This minibinder is designed against the dinitrogenase iron-molybdenum cofactor protein from Peptostreptococcaceae, or possibly one domain of it. Every structure here is computed, and every verdict on binding comes from a predicted interface score, not an experiment.

Target sequence: MKICFPVKEDKGLDSVLYGHFGTAPIFIVCDTETGEFEAVENGHLDPATGKHPEGQCNPVKALNGAVVDVAVVAGIGKGAMMKLGEAGISVYQGNSLLNVKGNLDMIKEGKLILFDINKTCLHHH
Starting binder: QPLNVSEEQAEQLLEQIKQMEEGAEEYGEEVYPDFELIEAVINSGIPEEIRREMERLYRKLLRRRRQSQ

In silico complex, binder last:
């Protein structure tokens, strides 16, 4: 299973989550079967401005050809979340108080919540 | 059991909320964080200056979501 984490700076598994998927400069992509990870630059950002084109994020283009099954996010725009869902990528609520390693451990233990804006939050009121 | 949040963790979350609000404002879109976590951190006894700014930005995110609903 391949899990992506939006981050500001590549520090591998020590990376801190970035607050907005669509404008994250880098994604850490972890393979849970091999334990390997890599850094992928956001393919949808204008390198001169650090911004994506006007309108909604294109998260498939942002992933820059990386094969991803799951995204773990501190925050995400509505458009990006809908397009990830359409591409078959599941989105989980990341724990913003933990780094990539902490969030990777939590999702492997089944402790993160699947994020679905079209439904009531299943375990929160 | 109370959420125990270090000053460094509070500053990290504040920076992430700034990134969320900037994206929401720049692109005119709703941004979805972990609402329960943010509220828990606001109420966890973090330094007042950090708490006030976090709450201010969090309210901006909530207003944008309401306008889109």
């Amino acid at each position: 299973m391949k899990i992506c984490f939006p981050v500001k700076e590549d520090k591998g598994l020590d990376s801190v989550l970035y607050g907005h998927f669509g404008t994250a400069p880098i994604f850490i992509v972890c393979d849970t079967e091999t334990g390997e990870f890599e850094a992928v630059e956001n393919g949808h950002l204008d390198p001169a401005t650090g911004k994506h084109p006007e309108g909604q994020c294109n998260p498939v283009k942002a992933l820059n050809g990386a094969v991803v099954d799951v995204a773990v996010v501190a925050g995400i725009g509505k458009g990006a979340m809908m397009k990830l869902g359409e591409a078959g990528i599941s989105v989980y609520q990341g724990n913003s108080l933990l780094n990539v390693k902490g969030n990777l451990d939590m999702i492997k233990e089944g402790k993160l919540i699947l994020f679905d804006i079209n439904k009531t939050c299943l375990h929160h009121h | 059991q109370p959420l125990n949040v270090s000053e460094e963790q509070a500053e990290q979350l504040l920076e992430q909320i700034k990134q969320m609000e900037e994206g929401a404002e720049e692109y005119g879109e709703e941004v979805y964080p972990d609402f329960e976590l943010i509220e828990a951190v606001i109420n966890s006894g973090i330094p007042e200056e950090i708490r006030r700014e976090m709450e201010r930005l969090y309210r901006k995110l909530l207003r944008r979501r309401r306008q889109s609903q």

In the starting model, the binder lays its first helix, the loop after it and the start of its second helix across the target. On the first helix, the side chains of Gln9, Gln12, Gln16 and Gln19 hydrogen-bond to the target's backbone at Leu97, Ser96, Leu17 and Gly19. Further along, Glu26 forms a salt bridge with the target's Lys51, and Tyr27 reaches Thr23 and His52. In the loop, the backbones of Glu30 and Tyr32 pair with those of the target's Lys78 and Ile76, while the Tyr32 ring lies against Lys78, Met81, Phe115 and Ile117. Leu37 and Val41, on the second helix, cover the target's Leu97.

## Round 1: L13M, E26K, E29Q

Can the first helix and the loop after it take a new set of side chains? L13M changes a helix residue that brushes Ser96 and Leu97. E26K replaces the acid paired with Lys51, and E29Q alters a loop residue skimming His20, Gly77, Lys78 and Gly79.

Together they are predicted to strongly destabilize the complex, so the starting design remains the running best. The model finds no placement it can trust, so there are no new contacts to read. A likely contributor is E26K, which swaps an attraction to Lys51 for a repulsion.

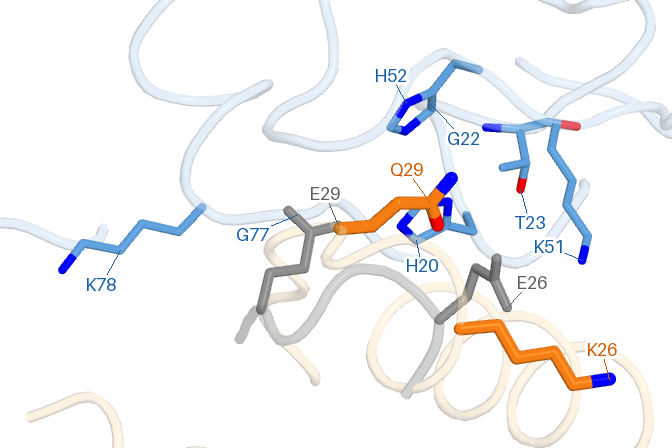
With the variant laid onto the earlier pose, E26K and E29Q are shown with old side chains in gray, new ones in orange and target residues, including Lys51, His52, Gly77 and Lys78, in blue. Here and below, any dashes link polar atoms that lie close in one sampled model; only those that persist from model to model count as bonds in the text.

## Round 2: E26I, E29V, E36M

What if acids give way to hydrophobic side chains? E26I removes the partner of Lys51, E29V changes the same lightly touching loop residue, and E36M sits on the second helix, where the glutamate has no lasting contact with the target.

The set is predicted to strongly destabilize the complex, and the running best is unchanged. Again no reliable placement emerges. Isoleucine cannot form a salt bridge with Lys51, which probably hurts, but the three effects cannot be separated.

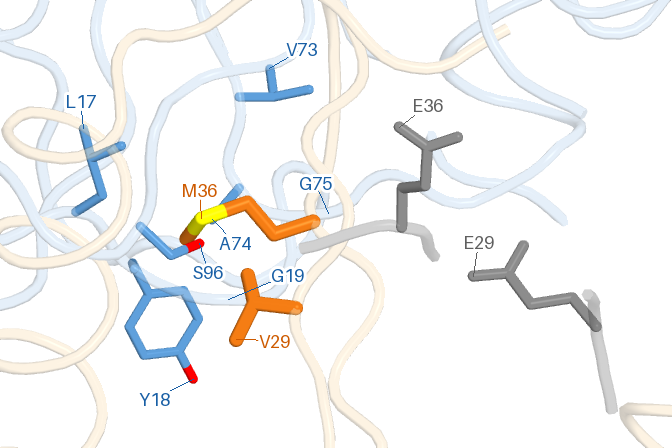
E29V and E36M, with the variant laid onto the earlier pose, near the target's Leu17, Tyr18, Gly19, Ala74, Gly75 and Ser96.

## Round 3: Q19W, E26Y, P33M

Could larger side chains cover more of the target? Gln19 rests on Tyr18 and Gly19 and hydrogen-bonds to the Gly19 backbone; Q19W replaces it with a broad aromatic. E26Y again removes the acid facing Lys51, and P33M changes a loop proline that skims Ala74, Gly75 and Phe115.

This combination is predicted to destabilize the complex, leaving the running best in place. Trp19 does add contact with Lys8 while keeping Tyr18 and Gly19, and Met33 sits more firmly on Ala74 and Gly75. But the Gly19 hydrogen bond and the Lys51 salt bridge are both gone, and the extra surface may not repay those polar losses.

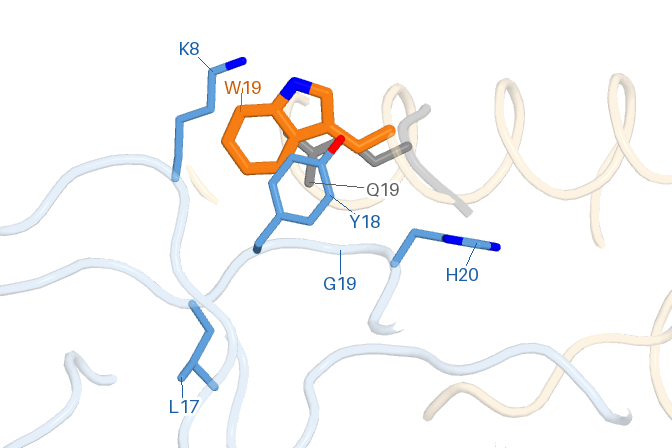
Q19W beside the target's Lys8, Leu17, Tyr18, Gly19 and His20.

## Round 4: E21V, Y32L, S44A

Does the loop need its aromatic ring at position 32? Tyr32 touches Lys78, Met81, Phe115 and Ile117, and its backbone pairs with Ile76. Y32L trims that side chain, while E21V on the first helix and S44A in a later loop change residues without lasting target contact.

The trio is predicted to stabilize the complex, and all three mutations carry forward as the new running best. Leu32 keeps the backbone pairing and still rests on Phe115 and Ile117, though it gives up Lys78 and Met81. A compact hydrophobic side chain may simply suit this greasy patch, but E21V and S44A could share the credit.

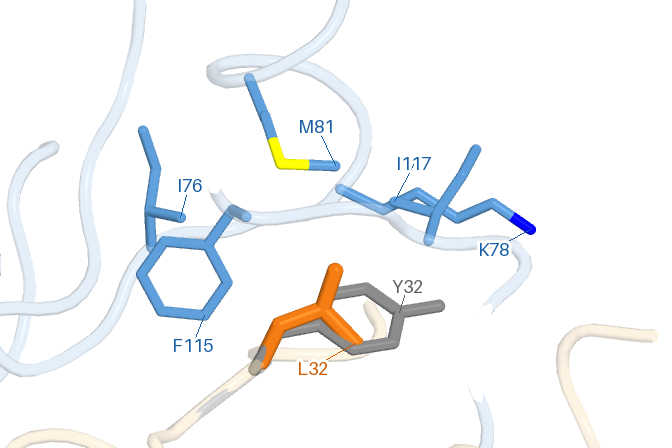
Y32L against the target's Ile76, Lys78, Met81, Phe115 and Ile117.

## Round 5: E30R, F35L, L37V

How much change can the loop and second helix absorb? Glu30 pairs with Lys78 through its backbone, so E30R leaves that link possible while reversing the side chain's charge. F35L alters a residue resting on Cys121, and L37V shortens one that covers Ser96 and Leu97.

The round is predicted to strongly destabilize the complex, and the running best stays. Arg30 keeps the backbone bond but crowds a second positive charge against Lys78. Leu35 and Val37 both lose their target contacts. Charge repulsion and lost hydrophobic cover are both plausible causes.

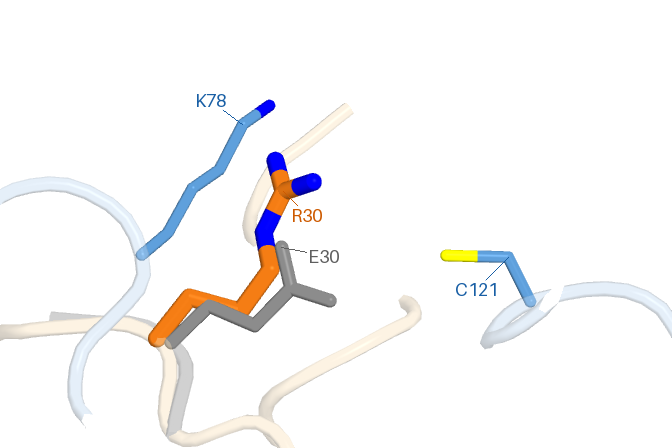
E30R near the target's Lys78 and Cys121.

## Round 6: E26K, F35M, V41S

Does lysine at position 26 fare differently with other partners? E26K returns, again replacing the acid bound to Lys51. F35M changes the residue on Cys121, and V41S puts a small polar group where valine covers Leu97.

These mutations are predicted to destabilize the complex, and the running best is kept. Lys26 now sits near Lys51 with a matching charge, while Met35 and Ser41 have no lasting contact. Val5 and Leu13 gain contact with Leu97, yet Tyr27 loses its hydrogen bond to the His52 backbone. Repulsion at Lys51 is a reasonable suspect, alongside the lost cover on Leu97.

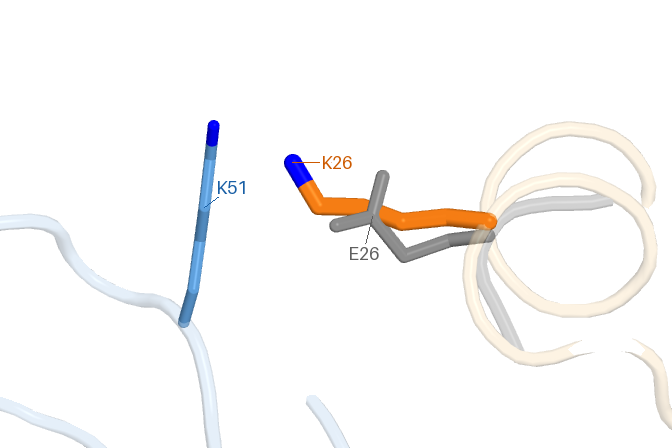
E26K facing the target's Lys51.

## Round 7: L32Y, E36S, E39D

What happens when tyrosine comes back at position 32? In the running best, Leu32 rests on Phe115 and Ile117 with its backbone paired to Ile76. L32Y restores the ring, while E36S and E39D change second-helix residues that have no lasting target contact.

The prediction is that this set destabilizes the complex, so Leu32 remains in the running best. Tyr32 keeps the old contacts and regains Lys78, but Tyr27 loses its hydrogen bond at His52 and Val31 comes off Ile76. With Round 4, this hints that leucine suits the pocket better, though neither round tests position 32 alone.

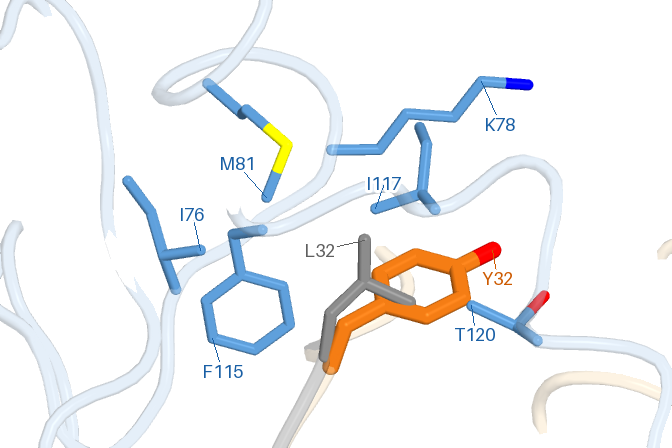
L32Y among the target's Ile76, Lys78, Met81, Phe115, Ile117 and Thr120.

## Round 8: E29H, E39Y, V41W

Can aromatic rings improve the loop and second helix? In the running best, Glu29 hydrogen-bonds to His20; E29H replaces it. E39Y changes a residue with no lasting contact, and V41W enlarges the valine on Leu97.

Together they are predicted to strongly destabilize the complex, and the running best holds. His29 only skims Gly77, and Trp41 leaves Leu97 to brush Asn95. Gln9 and Leu37 also lose some packing nearby. Tryptophan is probably too bulky for valine's place, which would fit the disturbed neighbors.

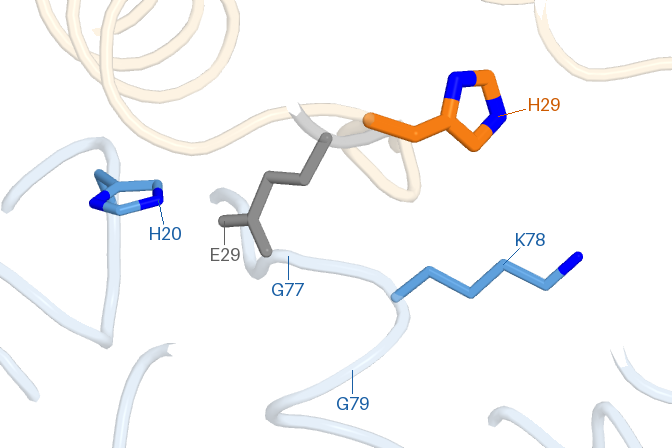
E29H near the target's His20, Gly77, Lys78 and Gly79.

## Round 9: P33F, E36R, G45R

Is there room for change around the edges of the interface? Pro33 skims Ala74, Gly75 and Phe115, and P33F gives it an aromatic ring. E36R and G45R bring positive charge to positions with no lasting target contact.

The three are predicted to stabilize the complex, and together they enter the running best. Phe33 still makes only light contact, with Ala74 and Phe115. Val31 gains Gly75, while Glu29 loses its hydrogen bond to His20 and Leu32 comes off Ile117. These contacts do not explain the gain, and no single mutation can claim it.

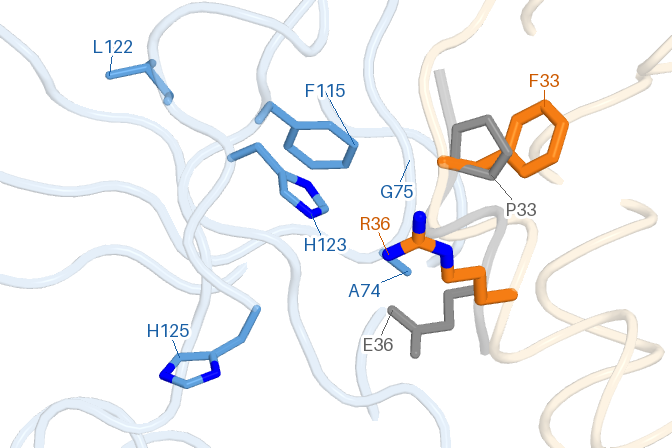
P33F and E36R near the target's Ala74, Gly75, Phe115, Leu122, His123 and His125.

## Round 10: F33L, N43A, R64A

Does position 33 need its new ring? F33L replaces the phenylalanine that skims Ala74 and Phe115. N43A and R64A trim residues on the second and third helices that lack lasting target contact.

This set is predicted to destabilize the complex, and the running best remains. Leu33 still makes light contact, now also with Gly75 and Gln93. Elsewhere, Gln12 loses its hydrogen bond to the Ser96 backbone and Val31 loses Gly75. The missing hydrogen bond may contribute, but its link to any one mutation is unclear.

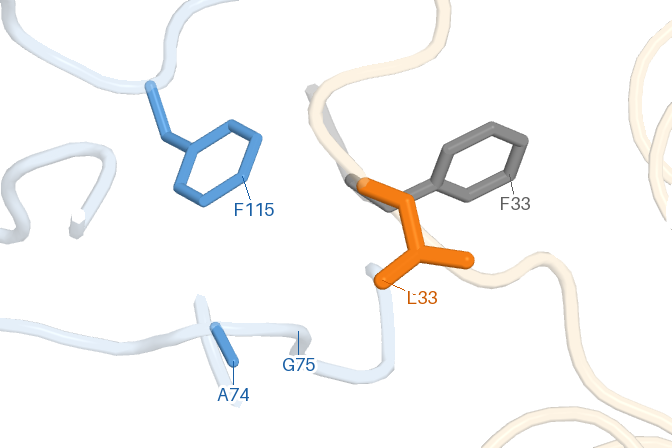
F33L beside the target's Ala74, Gly75 and Phe115.

## Round 11: E7R, F33L, E49S

What does F33L do in different company? It again replaces the ring skimming Ala74 and Phe115. E7R on the first helix and E49S on the third alter residues with no lasting target contact.

The complex is predicted to be neither stabilized nor destabilized to any clear degree, and the running best is kept. Leu33 lightly touches the same four residues as in Round 10. Met20 shifts from Ala74 toward His20 and Ile76, and Val31 loses His20 and Gly75. Leucine is also hydrophobic, which may be enough for such a loose contact.

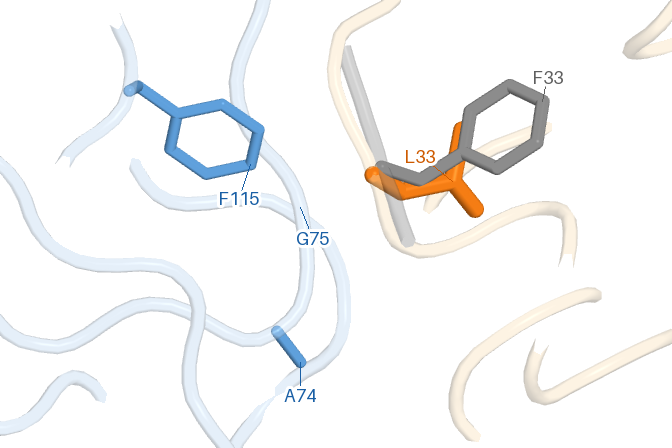
F33L, in its second setting, with the target's Ala74, Gly75 and Phe115.

## Round 12: V31L, F35W, L37N

Can the loop's hydrophobic contacts be reshaped? Val31 nestles against His20, Gly75 and Ile76, and V31L lengthens it. F35W enlarges a residue that has no lasting contact in the current running best, and L37N makes the cover over Ser96 and Leu97 polar.

The mutations are predicted to destabilize the complex, so the running best stands. Leu31 retains only Ile76, and Asn37 merely skims its old partners. Glu30 gains a salt bridge with Lys78, evidently without making up the difference. Polar asparagine is a poor match for Leu97, a likely part of the loss.

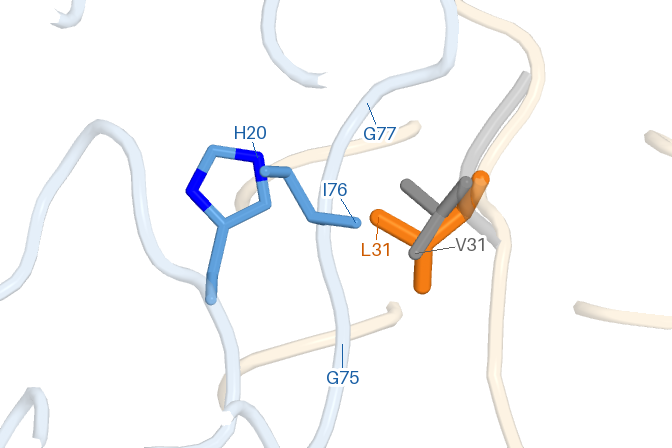
V31L near the target's His20, Gly75, Ile76 and Gly77.

## Round 13: A40R, R63E, Q67A

Do changes away from the target matter? A40R adds charge on the second helix, R63E reverses it on the third, and Q67A shortens a residue in the tail. None of the original residues has lasting contact with the target.

The prediction shows the complex neither clearly stabilized nor destabilized, and the running best is retained. The new side chains make no lasting contact either, which probably explains the small effect.

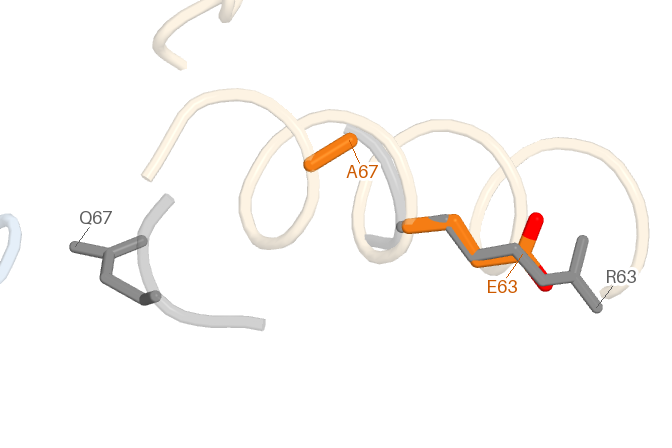
R63E and Q67A, with the old binder laid onto the new pose and no target residue close enough to draw.

## Round 14: E8A, I17M, F33L

Is leucine at position 33 tolerated beside first-helix changes? F33L again replaces the ring near Ala74 and Phe115, while E8A and I17M alter residues without lasting target contact.

The complex is predicted to hold about level, and the running best does not change. Leu33 lightly touches Ala74, Gly75 and Phe115, though Met20 loses Gly75. As in Round 11, one hydrophobic side chain seems able to stand in for another here.

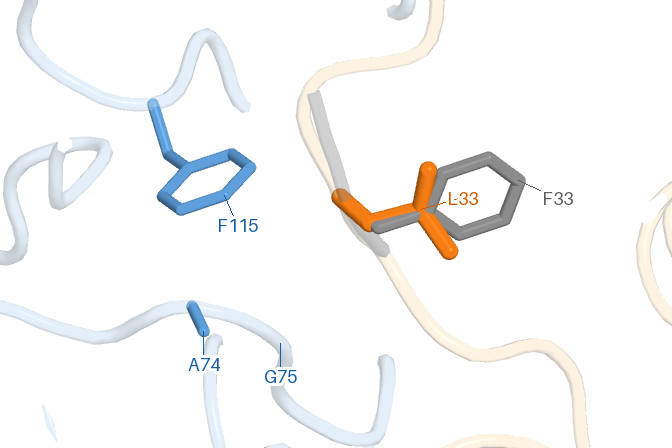
F33L alongside the target's Ala74, Gly75 and Phe115, from the round with E8A and I17M.

## Round 15: E29D, E30D, V41I

Do conservative changes leave the interface intact? E29D shortens an acid resting on Gly77, E30D shortens one whose backbone pairs with Lys78, and V41I slightly enlarges the valine on Leu97.

Even so, they are predicted to destabilize the complex, and the running best stays put. Asp29 gains a hydrogen bond to the Gly79 backbone, Asp30 keeps its backbone bond, and Ile41 still covers Leu97. Met20 loses Gly75, and Glu26 loses its packing on Lys51. That weaker fit at Lys51 may matter, but the contacts do not settle the cause.

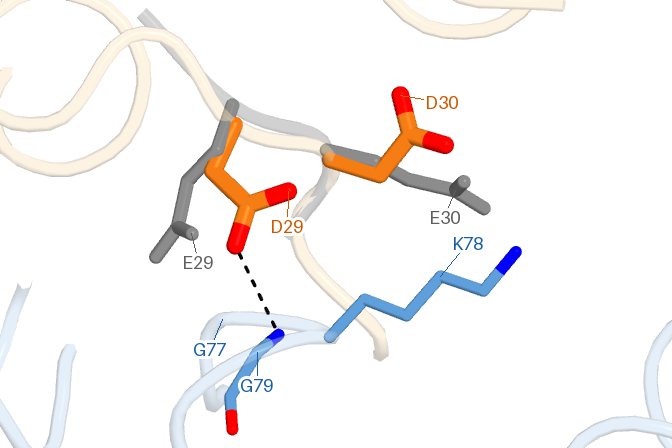
E29D and E30D near the target's Gly77, Lys78 and Gly79.

## Round 16: V5F, Q9T, Q19K

Can the first helix do without its glutamines? V5F enlarges a residue skimming Leu97. Q9T shortens one that rests on Leu97 and hydrogen-bonds to its backbone, and Q19K replaces the glutamine that does the same at Gly19 while also touching Tyr18.

This set is predicted to strongly destabilize the complex, and the running best is unchanged. The model offers no trustworthy placement, so the new contacts are unknown. Losing the glutamines' hydrogen bonds is a plausible reason, though V5F may also contribute.

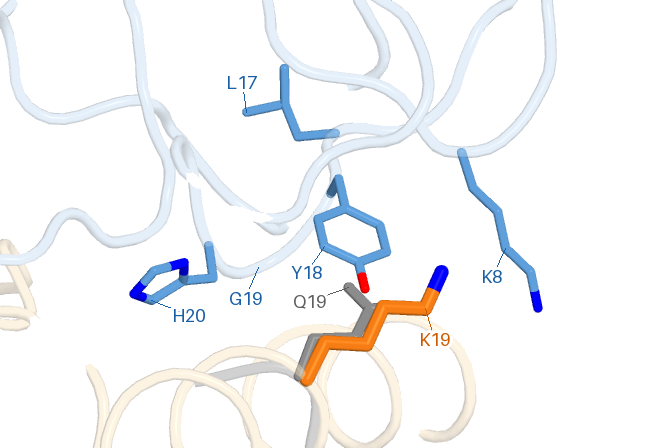
Q19K, with the variant laid onto the earlier pose, near the target's Lys8, Leu17, Tyr18, Gly19 and His20.

## What this target wants from a binder

The overall best is the design reached in Round 9, carrying E21V, Y32L, P33F, E36R, S44A and G45R. It is predicted to stabilize the complex relative to the start.

Final binder: QPLNVSEEQAEQLLEQIKQMVEGAEEYGEEVLFDFRLIEAVINARIPEEIRREMERLYRKLLRRRRQSQ

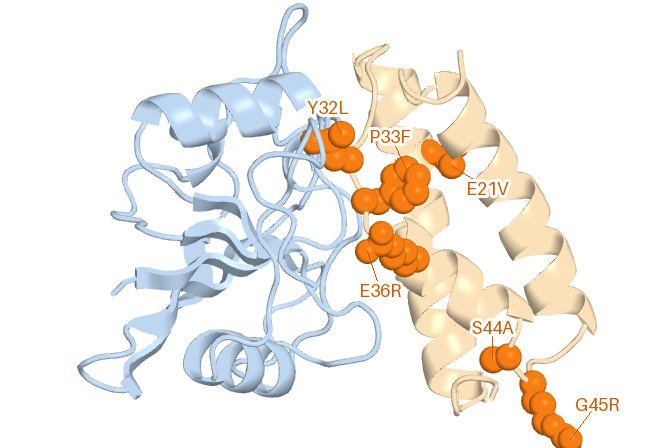
The whole final complex, with the target in pale blue, the binder in pale orange and the side chains that differ from the start as orange spheres.

The predictions favor a first helix lined with glutamines that reach the target's backbone. Gln9, Gln12, Gln16 and Gln19 all do so in the final model. Replacing Gln19 with tryptophan or lysine coincides with a loss, though always alongside other changes.

At position 26, they favor an acid facing the target's Lys51. Lysine, isoleucine and tyrosine there all appear in losing rounds. Positive charge near Lys78 also looks unwise, judging by E30R.

Around Leu97, the favored cover is hydrophobic and well sized: leucine at position 37 and valine at 41. Shorter, polar or much bulkier replacements lose contact in the models. Isoleucine at 41 keeps it, yet still sits in a losing round. Val31 fits snugly against His20, Gly75 and Ile76, and leucine there gives up part of that contact.

At position 32, leucine looks better than tyrosine against the hydrophobic patch around Phe115, while the backbone pairing with Ile76 persists either way. Position 33 is more forgiving: phenylalanine is in the best design, but leucine twice comes out level.

Residues that never touch the target can often change with little predicted effect, but not always, so they deserve testing too. Because the mutations always arrive in groups, these lessons are best treated as hypotheses to test one mutation at a time.